Side-chain substitutions in a nanobody against ketohydroxyglutarate aldolase

A helical surface rich in alanine gives a binder little to grip. Its methyl groups offer only shallow nonpolar contact, while the glutamates, lysines and glutamines around them give up water at a cost unless they find polar partners. This was the problem posed by a site on ketohydroxyglutarate aldolase from Planctomycetia, approached here with a 121-residue nanobody. Every structure and binding outcome below was computed, and none was measured.

Target sequence, possibly one domain of the enzyme: MAEPMKVIVTLDDKHVPEIEQIAAQCEAAGMKVMSQLEMLGQITGDVDPKLQAALREIPGVLSVEESKDVQL

Starting nanobody: QVQLVESGGGLVQAGGSLRLSCAASGFTVSGNINRWYRQAPGKEREWVAAISLYSGRTYYADSVKGRFTISRDNAKNTVYLQMNSLKPEDTAVYYCNVLVIRDSGSVDNYWGQGTQVTVSA

Here is the predicted structure of the unmutated complex.
């Protein structure tokens, strides 16, 4: 019963240089990471909605928001 | 009540090994997200390693990849950090951490008290 949610994880400015390591922490928390947007300080991907809150507990994460990206 | 107790720290010479333990009570380690962090004096706390909730896959910071191994023993309800090829730069207080995901959807974030690791040149 997997209903993944598309999310955007935004990093604070201090942690943008560590985006690769933060993406690994997101994967450990259950996120399937699809892109790392270094210029924006953002990591995008899919996550089980019940695990979304765990992403916010990764140091360096400023926010976790649902993506409304409807592209095919 | 959730409690995490780290042990196994100490003084070791560069190139040596230590195994850290994080004994958990009040929850099982195998249902939650288990992480290790470290903090050197005057620096921010730094992520070291994690075990994935679902797959059991392990993840490591670049600075420790190939030298450190996170594992868990469900029968003992304990998470380990095997540290090999230690460097003076690894000197820090090491903290285990668990993210407990509740049925309500909330997440509780628990930290141990820490164990000191000191690596002499």
């Amino acid at each position: 019963m997997a209903e993944p949610m598309k999310v955007i994880v935004t990093l604070d400015d201090k942690h943008v240089p560590e985006i690769e390591q933060i993406a690994a922490q997101c994967e450990a928390a259950g996120m399937k990471v699809m892109s790392q947007l270094e210029m924006l300080g953002q990591i995008t991907g899919d996550v089980d909605p019940k695990l979304q809150a765990a992403l916010r507990e990764i140091p360096g994460v400023l926010s976790v928001e649902e993506s409304k990206d409807v592209q095919l | 009540q959730v409690q995490l107790v780290e042990s196994g720290g100490g003084l070791v010479q560069a190139g040596g090994s230590l195994r850290l333990s994080c004994a958990a009570s009040g929850f099982t380690v195998s249902g939650n997200i288990n992480r290790w962090y470290r903090q050197a004096p005057g620096k921010e706390r730094e992520w070291v390693a994690a075990i994935s909730l679902y797959s059991g896959r392990t993840y490591y910071a670049d600075s420790v990849k190939g030298r450190f191994t996170i594992s868990r023993d469900n029968a003992k309800n304990t998470v380990y950090l095997q540290m090999n090829s230690l460097k003076p730069e690894d000197t820090a207080v090491y903290y285990c951490n668990v993210l407990v995901i509740r049925d309500s959807g909330s997440v509780d974030n628990y930290w141990g008290q820490g164990t000191q690791v000191t690596v002499s040149a």

Residues are numbered sequentially along each chain, without an antibody numbering scheme, and all substitutions were in the nanobody. In the starting model, its three binding loops (CDR1, CDR2 and CDR3) shared the interface with the framework. Framework Trp47 lay against target Gln21, Ala24 and Gln25, Tyr37 hydrogen-bonded to target Gln25, and Glu44 formed a salt bridge with target Lys14. This design served as the first running best.

Variant 1. Benchmarked against the running best, the variant with Ser30 to Glu, Tyr54 to Gly and Ile101 to Leu ranked lower for predicted binding. Tyr54 in CDR2 and Ile101 in CDR3 had both rested against target Leu51, while Ser30 in CDR1 had no consistent partner. The variant could not be placed reliably on the target, so its new contacts were unknown. Removing a ring and reshaping a second side chain may have uncovered Leu51, but no single substitution could be blamed.

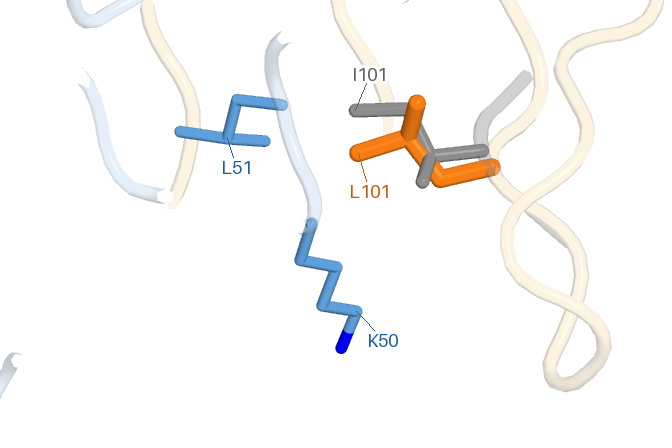
Ile101 to Leu near target Lys50 and Leu51, with the old side chain in gray, the new one in orange and target residues in blue. Only one of the repeated predictions is pictured each time, with dashes for its possible hydrogen bonds; the text counts only contacts that most of the models share.

Variant 2. With Arg35 to Glu, Ser52 to Arg and Tyr59 to His, predicted binding came out weaker than for the running best. Arg35 in CDR1 had hydrogen-bonded to the backbone of target Glu57. In CDR2, Ser52 had touched target Ala28, and Tyr59 had covered target Ala24, Glu27 and Ala28. No dependable complex emerged. Plausible causes included an acid placed near Glu57, a long side chain crowding Ala28 and a smaller ring covering less of the helix.

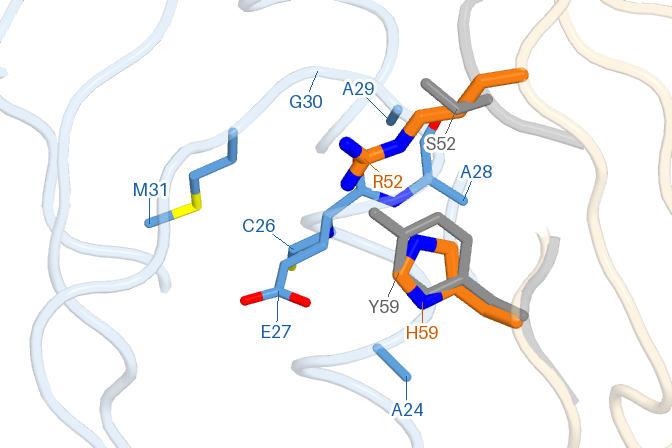
Ser52 to Arg and Tyr59 to His, overlaid on the earlier pose, near target Ala24, Glu27 and Ala28.

Variant 3. Ser52 to Thr was tried alone, and binding to the target dropped, according to the model. Threonine keeps the hydroxyl of serine and adds just a methyl group, yet the position of the nanobody became uncertain. The inference was that there is little spare room against target Ala28, which would also disfavor the arginine of variant 2.

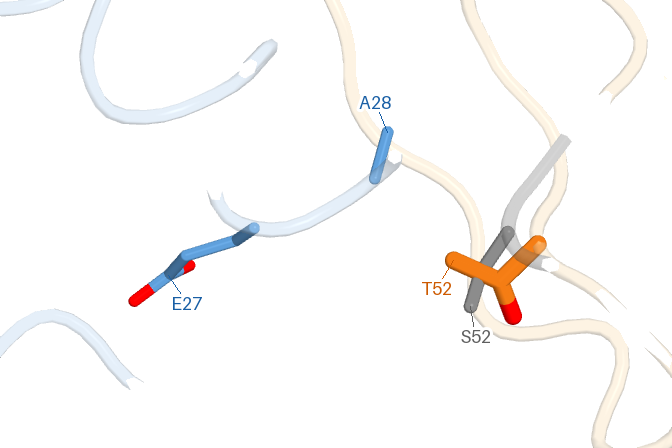
Ser52 to Thr beside target Glu27 and Ala28.

Variant 4. The computed result for Ile33 to Pro, Tyr54 to Pro and Gly105 to Asp was weaker binding to the target. Ile33 in CDR1 had leaned on target Ala29, Tyr54 had met target Leu51, and Gly105 in CDR3 had grazed target Lys50 and Ala53. The model settled on no clear arrangement. Proline restricts the backbone and removes its amide hydrogen, so the two prolines may have distorted the loops as well as shortening two nonpolar side chains.

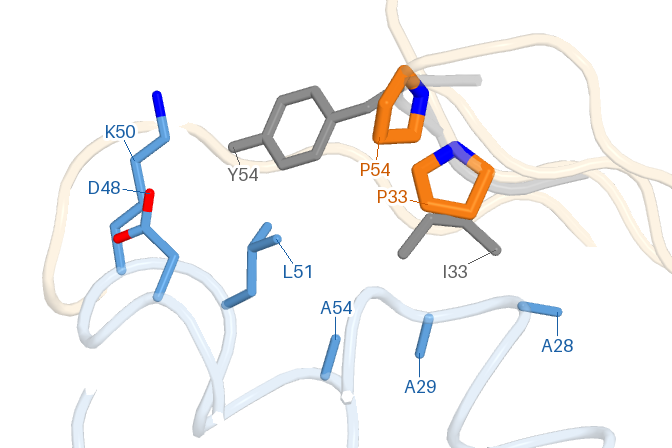
Ile33 to Pro and Tyr54 to Pro, overlaid on the earlier pose, near target Ala28, Ala29 and Leu51.

Variant 5. Against the running best, the Asn34 to Leu variant ranked lower for predicted binding. Asn34 in CDR1 had no regular contact with the target, and the variant gave no trustworthy complex, so contacts did not explain the result. One possibility was that Asn34 supports the local structure that presents its neighbors at positions 33 and 35.

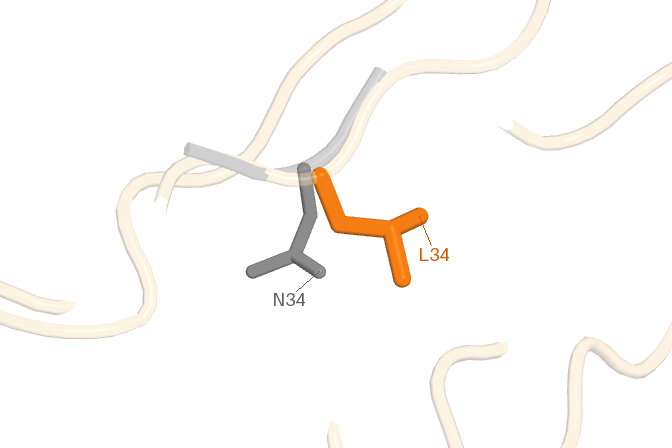
Asn34 to Leu, overlaid on the earlier pose, with no target residue close enough to draw.

Variant 6. With Ile33 to Met, Tyr54 to Gln and Asn109 to Tyr, binding was predicted to be weaker than for the running best. The original side chains had touched target Ala29, touched target Leu51 and hydrogen-bonded to target Glu57, respectively. What replaced these contacts was unresolved. Methionine is more flexible than isoleucine, glutamine is a poor partner for leucine, and a tyrosine in CDR3 might overshoot a carboxylate that asparagine reached. Any of these could have contributed.

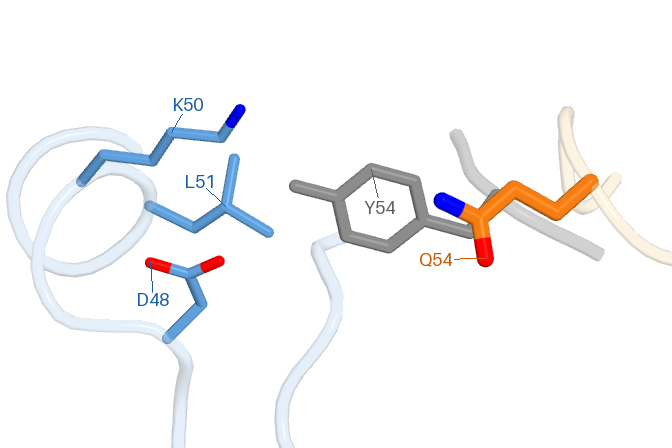
Tyr54 to Gln, overlaid on the earlier pose, near target Asp48, Lys50 and Leu51.

Variant 7. Ile101 to Leu was tried by itself, and modelled binding dropped. The contact with target Leu51 gave way to an uncertain placement of the whole nanobody. These isomers are similarly hydrophobic, but isoleucine branches one carbon closer to the backbone, which suggested that shape mattered here. This substitution could have sufficed for the loss in variant 1, although that did not clear the other two.

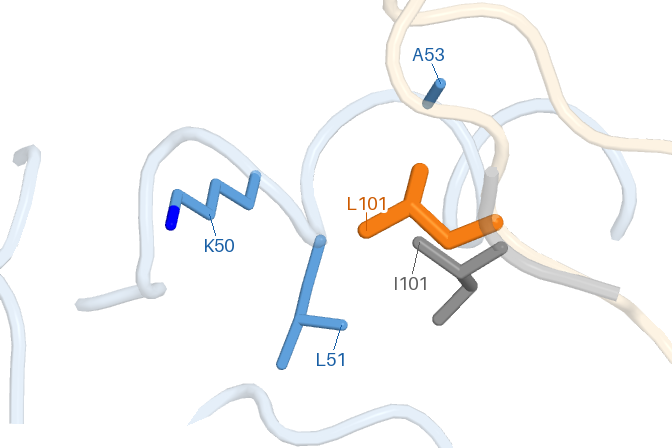
Ile101 to Leu beside target Lys50, Leu51 and Ala53.

Variant 8. For Ser104 to Thr, computed binding to the target was essentially unaltered. Neither residue made lasting contact with the target from this CDR3 position. The extra methyl group that was disfavored at position 52 apparently had room here, but nothing to gain. The substitution was not kept, and the starting design remained the running best.

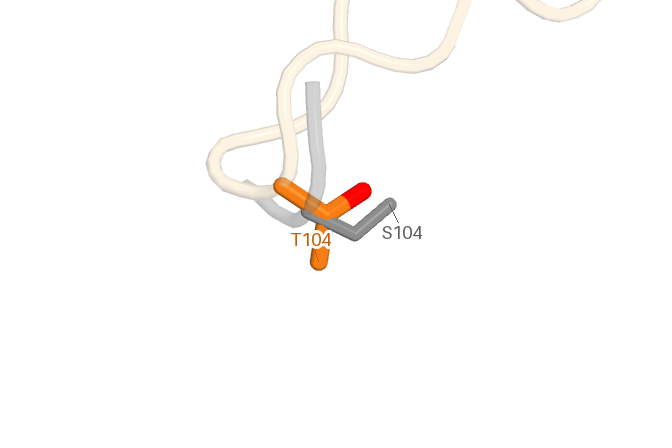
Ser104 to Thr, with no target residue near enough to show.

Variant 9. Compared with the running best, the Val107 to Ala variant ranked lower for predicted binding. Val107 in CDR3 had sat against target Ala53 and Ala54, and without it the model found no convincing fit. Where the target offers only methyl groups, the binder must supply the reach, and alanine was probably too short.

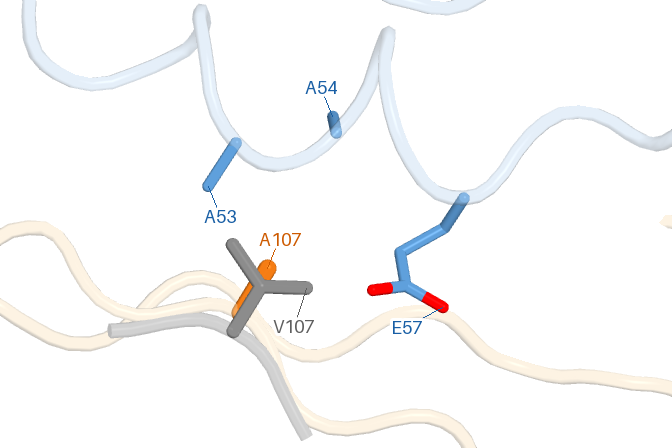
Val107 to Ala near target Ala53, Ala54 and Glu57.

Variant 10. With Ser52 to Tyr, Tyr54 to Trp and Leu99 to His, modelled binding came out weaker than for the running best. The replaced residues had met target Ala28, Leu51 and Glu57, respectively, the last from CDR3. The new complex was too uncertain to interpret. A ring at position 52 fitted the earlier suspicion of crowding, but the larger tryptophan and more polar histidine could not be judged separately.

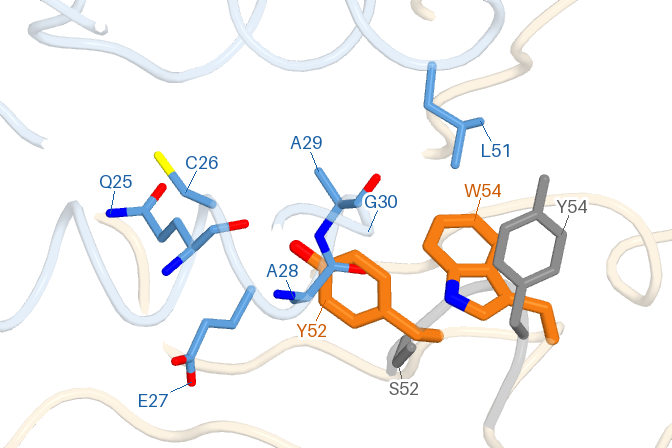
Ser52 to Tyr and Tyr54 to Trp, overlaid on the earlier pose, near target Ala28, Ala29 and Leu51.

Variant 11. Arg35 to Tyr, Leu53 to Pro and Gly105 to Arg were tried together, and binding rose sharply, according to the model. Whereas Arg35 had hydrogen-bonded to the backbone of target Glu57, Tyr35 bonded to the backbone of target Gln25 and also lay against that residue. A rigid ring tipped with a hydroxyl can provide both kinds of contact at once. In CDR2, Pro53 gave up the leucine's contact with target Leu51 and only brushed target Ala28, while Arg105 just reached target Ala53. Tyr35 had the most substantial new contacts, but this variant alone could not assign credit. All three substitutions were carried forward as the new running best.

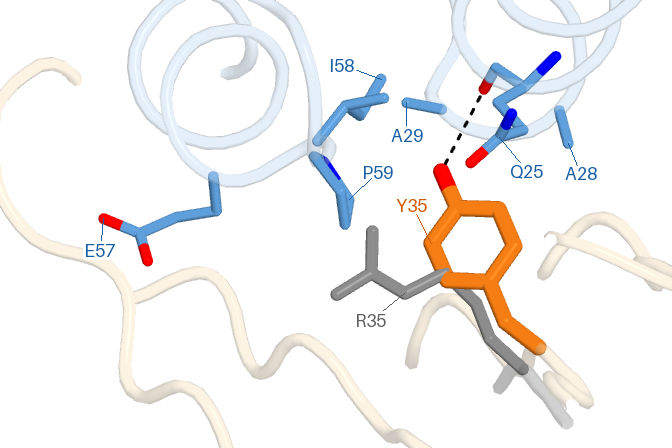
Arg35 to Tyr among target Gln25, Ala28, Ala29, Glu57 and Pro59.

Variant 12. The computed result for Tyr35 back to Arg, with Pro53 and Arg105 retained, was weaker binding to the target. Arginine returned to the backbone of target Glu57 in place of the Gln25 contacts. Elsewhere, nanobody Ile101 lost a contact with target Ala54 that it made in the running best. This reversal isolated a contribution from Tyr35 and suggested that it also helped seat CDR3. The separate roles of Pro53 and Arg105 stayed unknown.

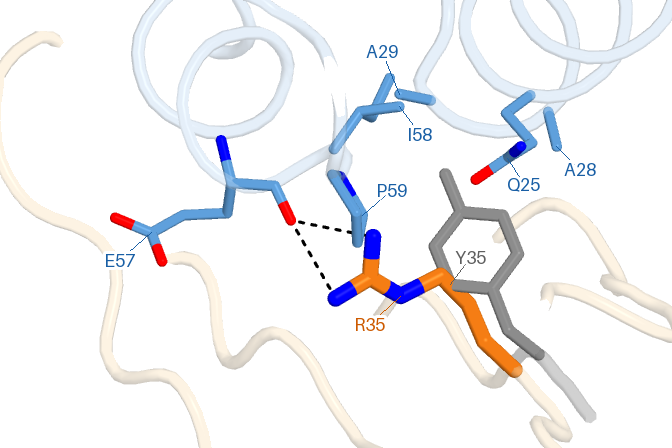
Tyr35 to Arg near target Gln25, Glu57 and Pro59.

Variant 13. Benchmarked against the running best, the variant with Tyr59 to Pro, Leu99 to Pro and Ser104 to Lys ranked far lower for predicted binding. Tyr59 had covered target Ala24, Glu27 and Ala28, Leu99 had by now spanned target Ala54 and Glu57, and Ser104 had come to touch target Lys50. No reliable arrangement was found. The prolines may have disturbed the backbone while removing contact surface, and the new lysine may have repelled Lys50.

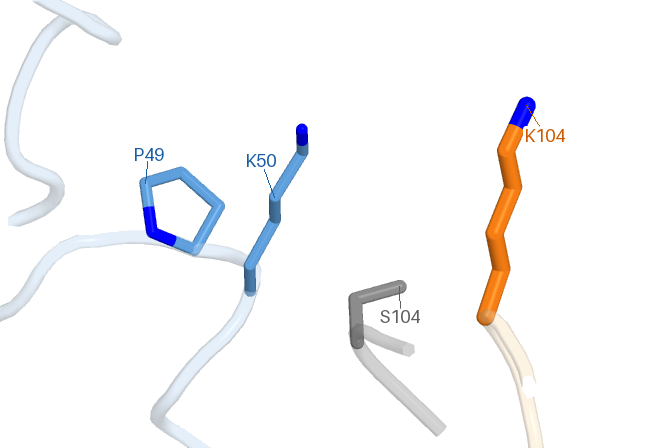
Ser104 to Lys, overlaid on the earlier pose, near target Pro49 and Lys50.

Variant 14. With Ile101 to Leu, now in the Tyr35 background, predicted binding came out weaker than for the running best. This time the contacts could be read: isoleucine had touched both target Leu51 and Ala54, whereas leucine kept only Leu51. Together with variant 7, this supported the inference that the branching of isoleucine fits this patch better.

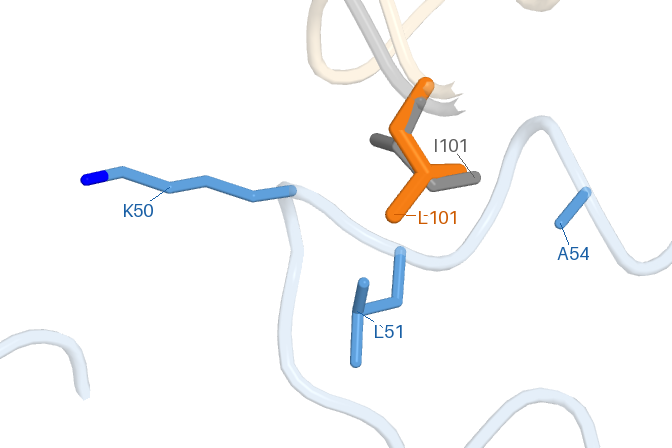
Ile101 to Leu beside target Lys50, Leu51 and Ala54.

Variant 15. Leu99 to Asp was tried, and modelled binding dropped steeply. Leucine had nestled against target Ala54 and Glu57, and with aspartate the nanobody could not be positioned with confidence. The substitution probably removed nonpolar cover while forcing two negative charges together. The histidine and proline tried earlier could also have spoiled that cover, although neither was tested alone.

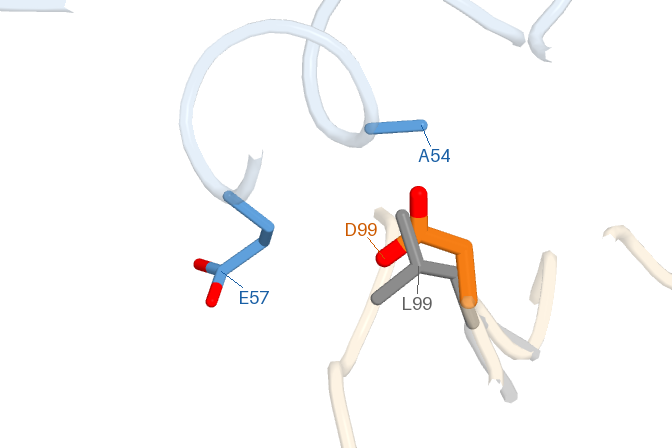
Leu99 to Asp, overlaid on the earlier pose, near target Ala54 and Glu57.

Variant 16. For Ser55 to Asp, the computed result was tighter binding to the target. Neither side chain made a persistent target contact from this CDR2 position, so direct contacts did not account for the gain. Aspartate might have steadied the loop or acted through longer-range electrostatics, but both ideas were conjecture. The substitution was kept.

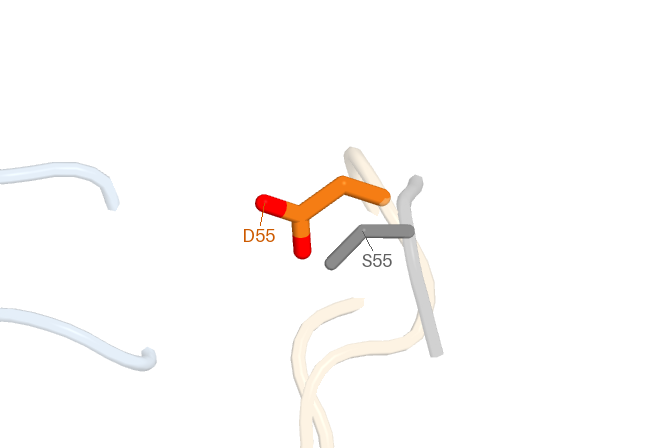
Ser55 to Asp, with no target residue close enough to draw.

Variant 16 was the best design overall, carrying Arg35 to Tyr, Leu53 to Pro, Ser55 to Asp and Gly105 to Arg. Its predicted binding ranked far above that of the starting design, although confidence in the modelled interface was only moderate.

Final nanobody: QVQLVESGGGLVQAGGSLRLSCAASGFTVSGNINYWYRQAPGKEREWVAAISPYDGRTYYADSVKGRFTISRDNAKNTVYLQMNSLKPEDTAVYYCNVLVIRDSRSVDNYWGQGTQVTVSA

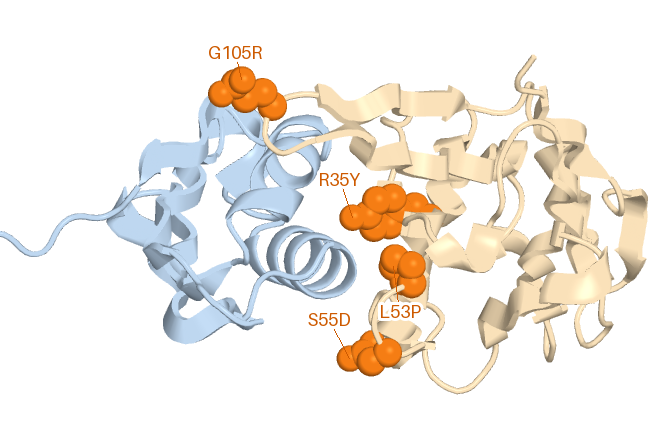
The final complex, with the target in pale blue, the nanobody in pale orange and the side chains that differ from the start as orange spheres.

On the target helix bearing Gln25, the predictions favored aromatic cover combined with hydrogen bonds. Nanobody Tyr35 bonded to the Gln25 backbone and outperformed arginine, while Tyr37, Trp47 and Tyr59 covered the surrounding surface. Position 52 favored a small serine, which in the final model both touched target Ala28 and bonded to its backbone. Nanobody Ile33 and Tyr54 met target Ala29, with Tyr54 also reaching Gly30 and Leu51, but these two and Tyr59 were only ever changed in combinations.

On the target helix running from Leu51 to Glu57, the predictions favored aliphatic side chains of particular shapes: leucine at nanobody position 99, isoleucine at 101 and valine at 107, with Asn109 hydrogen-bonding to target Glu57. Among the framework contacts, the salt bridge from Glu44 to target Lys14 persisted, as did the like-charge pairing of Asp62 with target Glu20, and neither was tested. Away from direct contact, asparagine at 34 and aspartate at 55 were preferred for reasons that stayed unclear.

The predictions argued against added bulk at position 52, an acid at 99, a shorter side chain at 107 and even the isomeric leucine at 101. Against this shallow, alanine-rich site, they favored side chains that fit closely and, where possible, added a hydrogen bond to the target's backbone.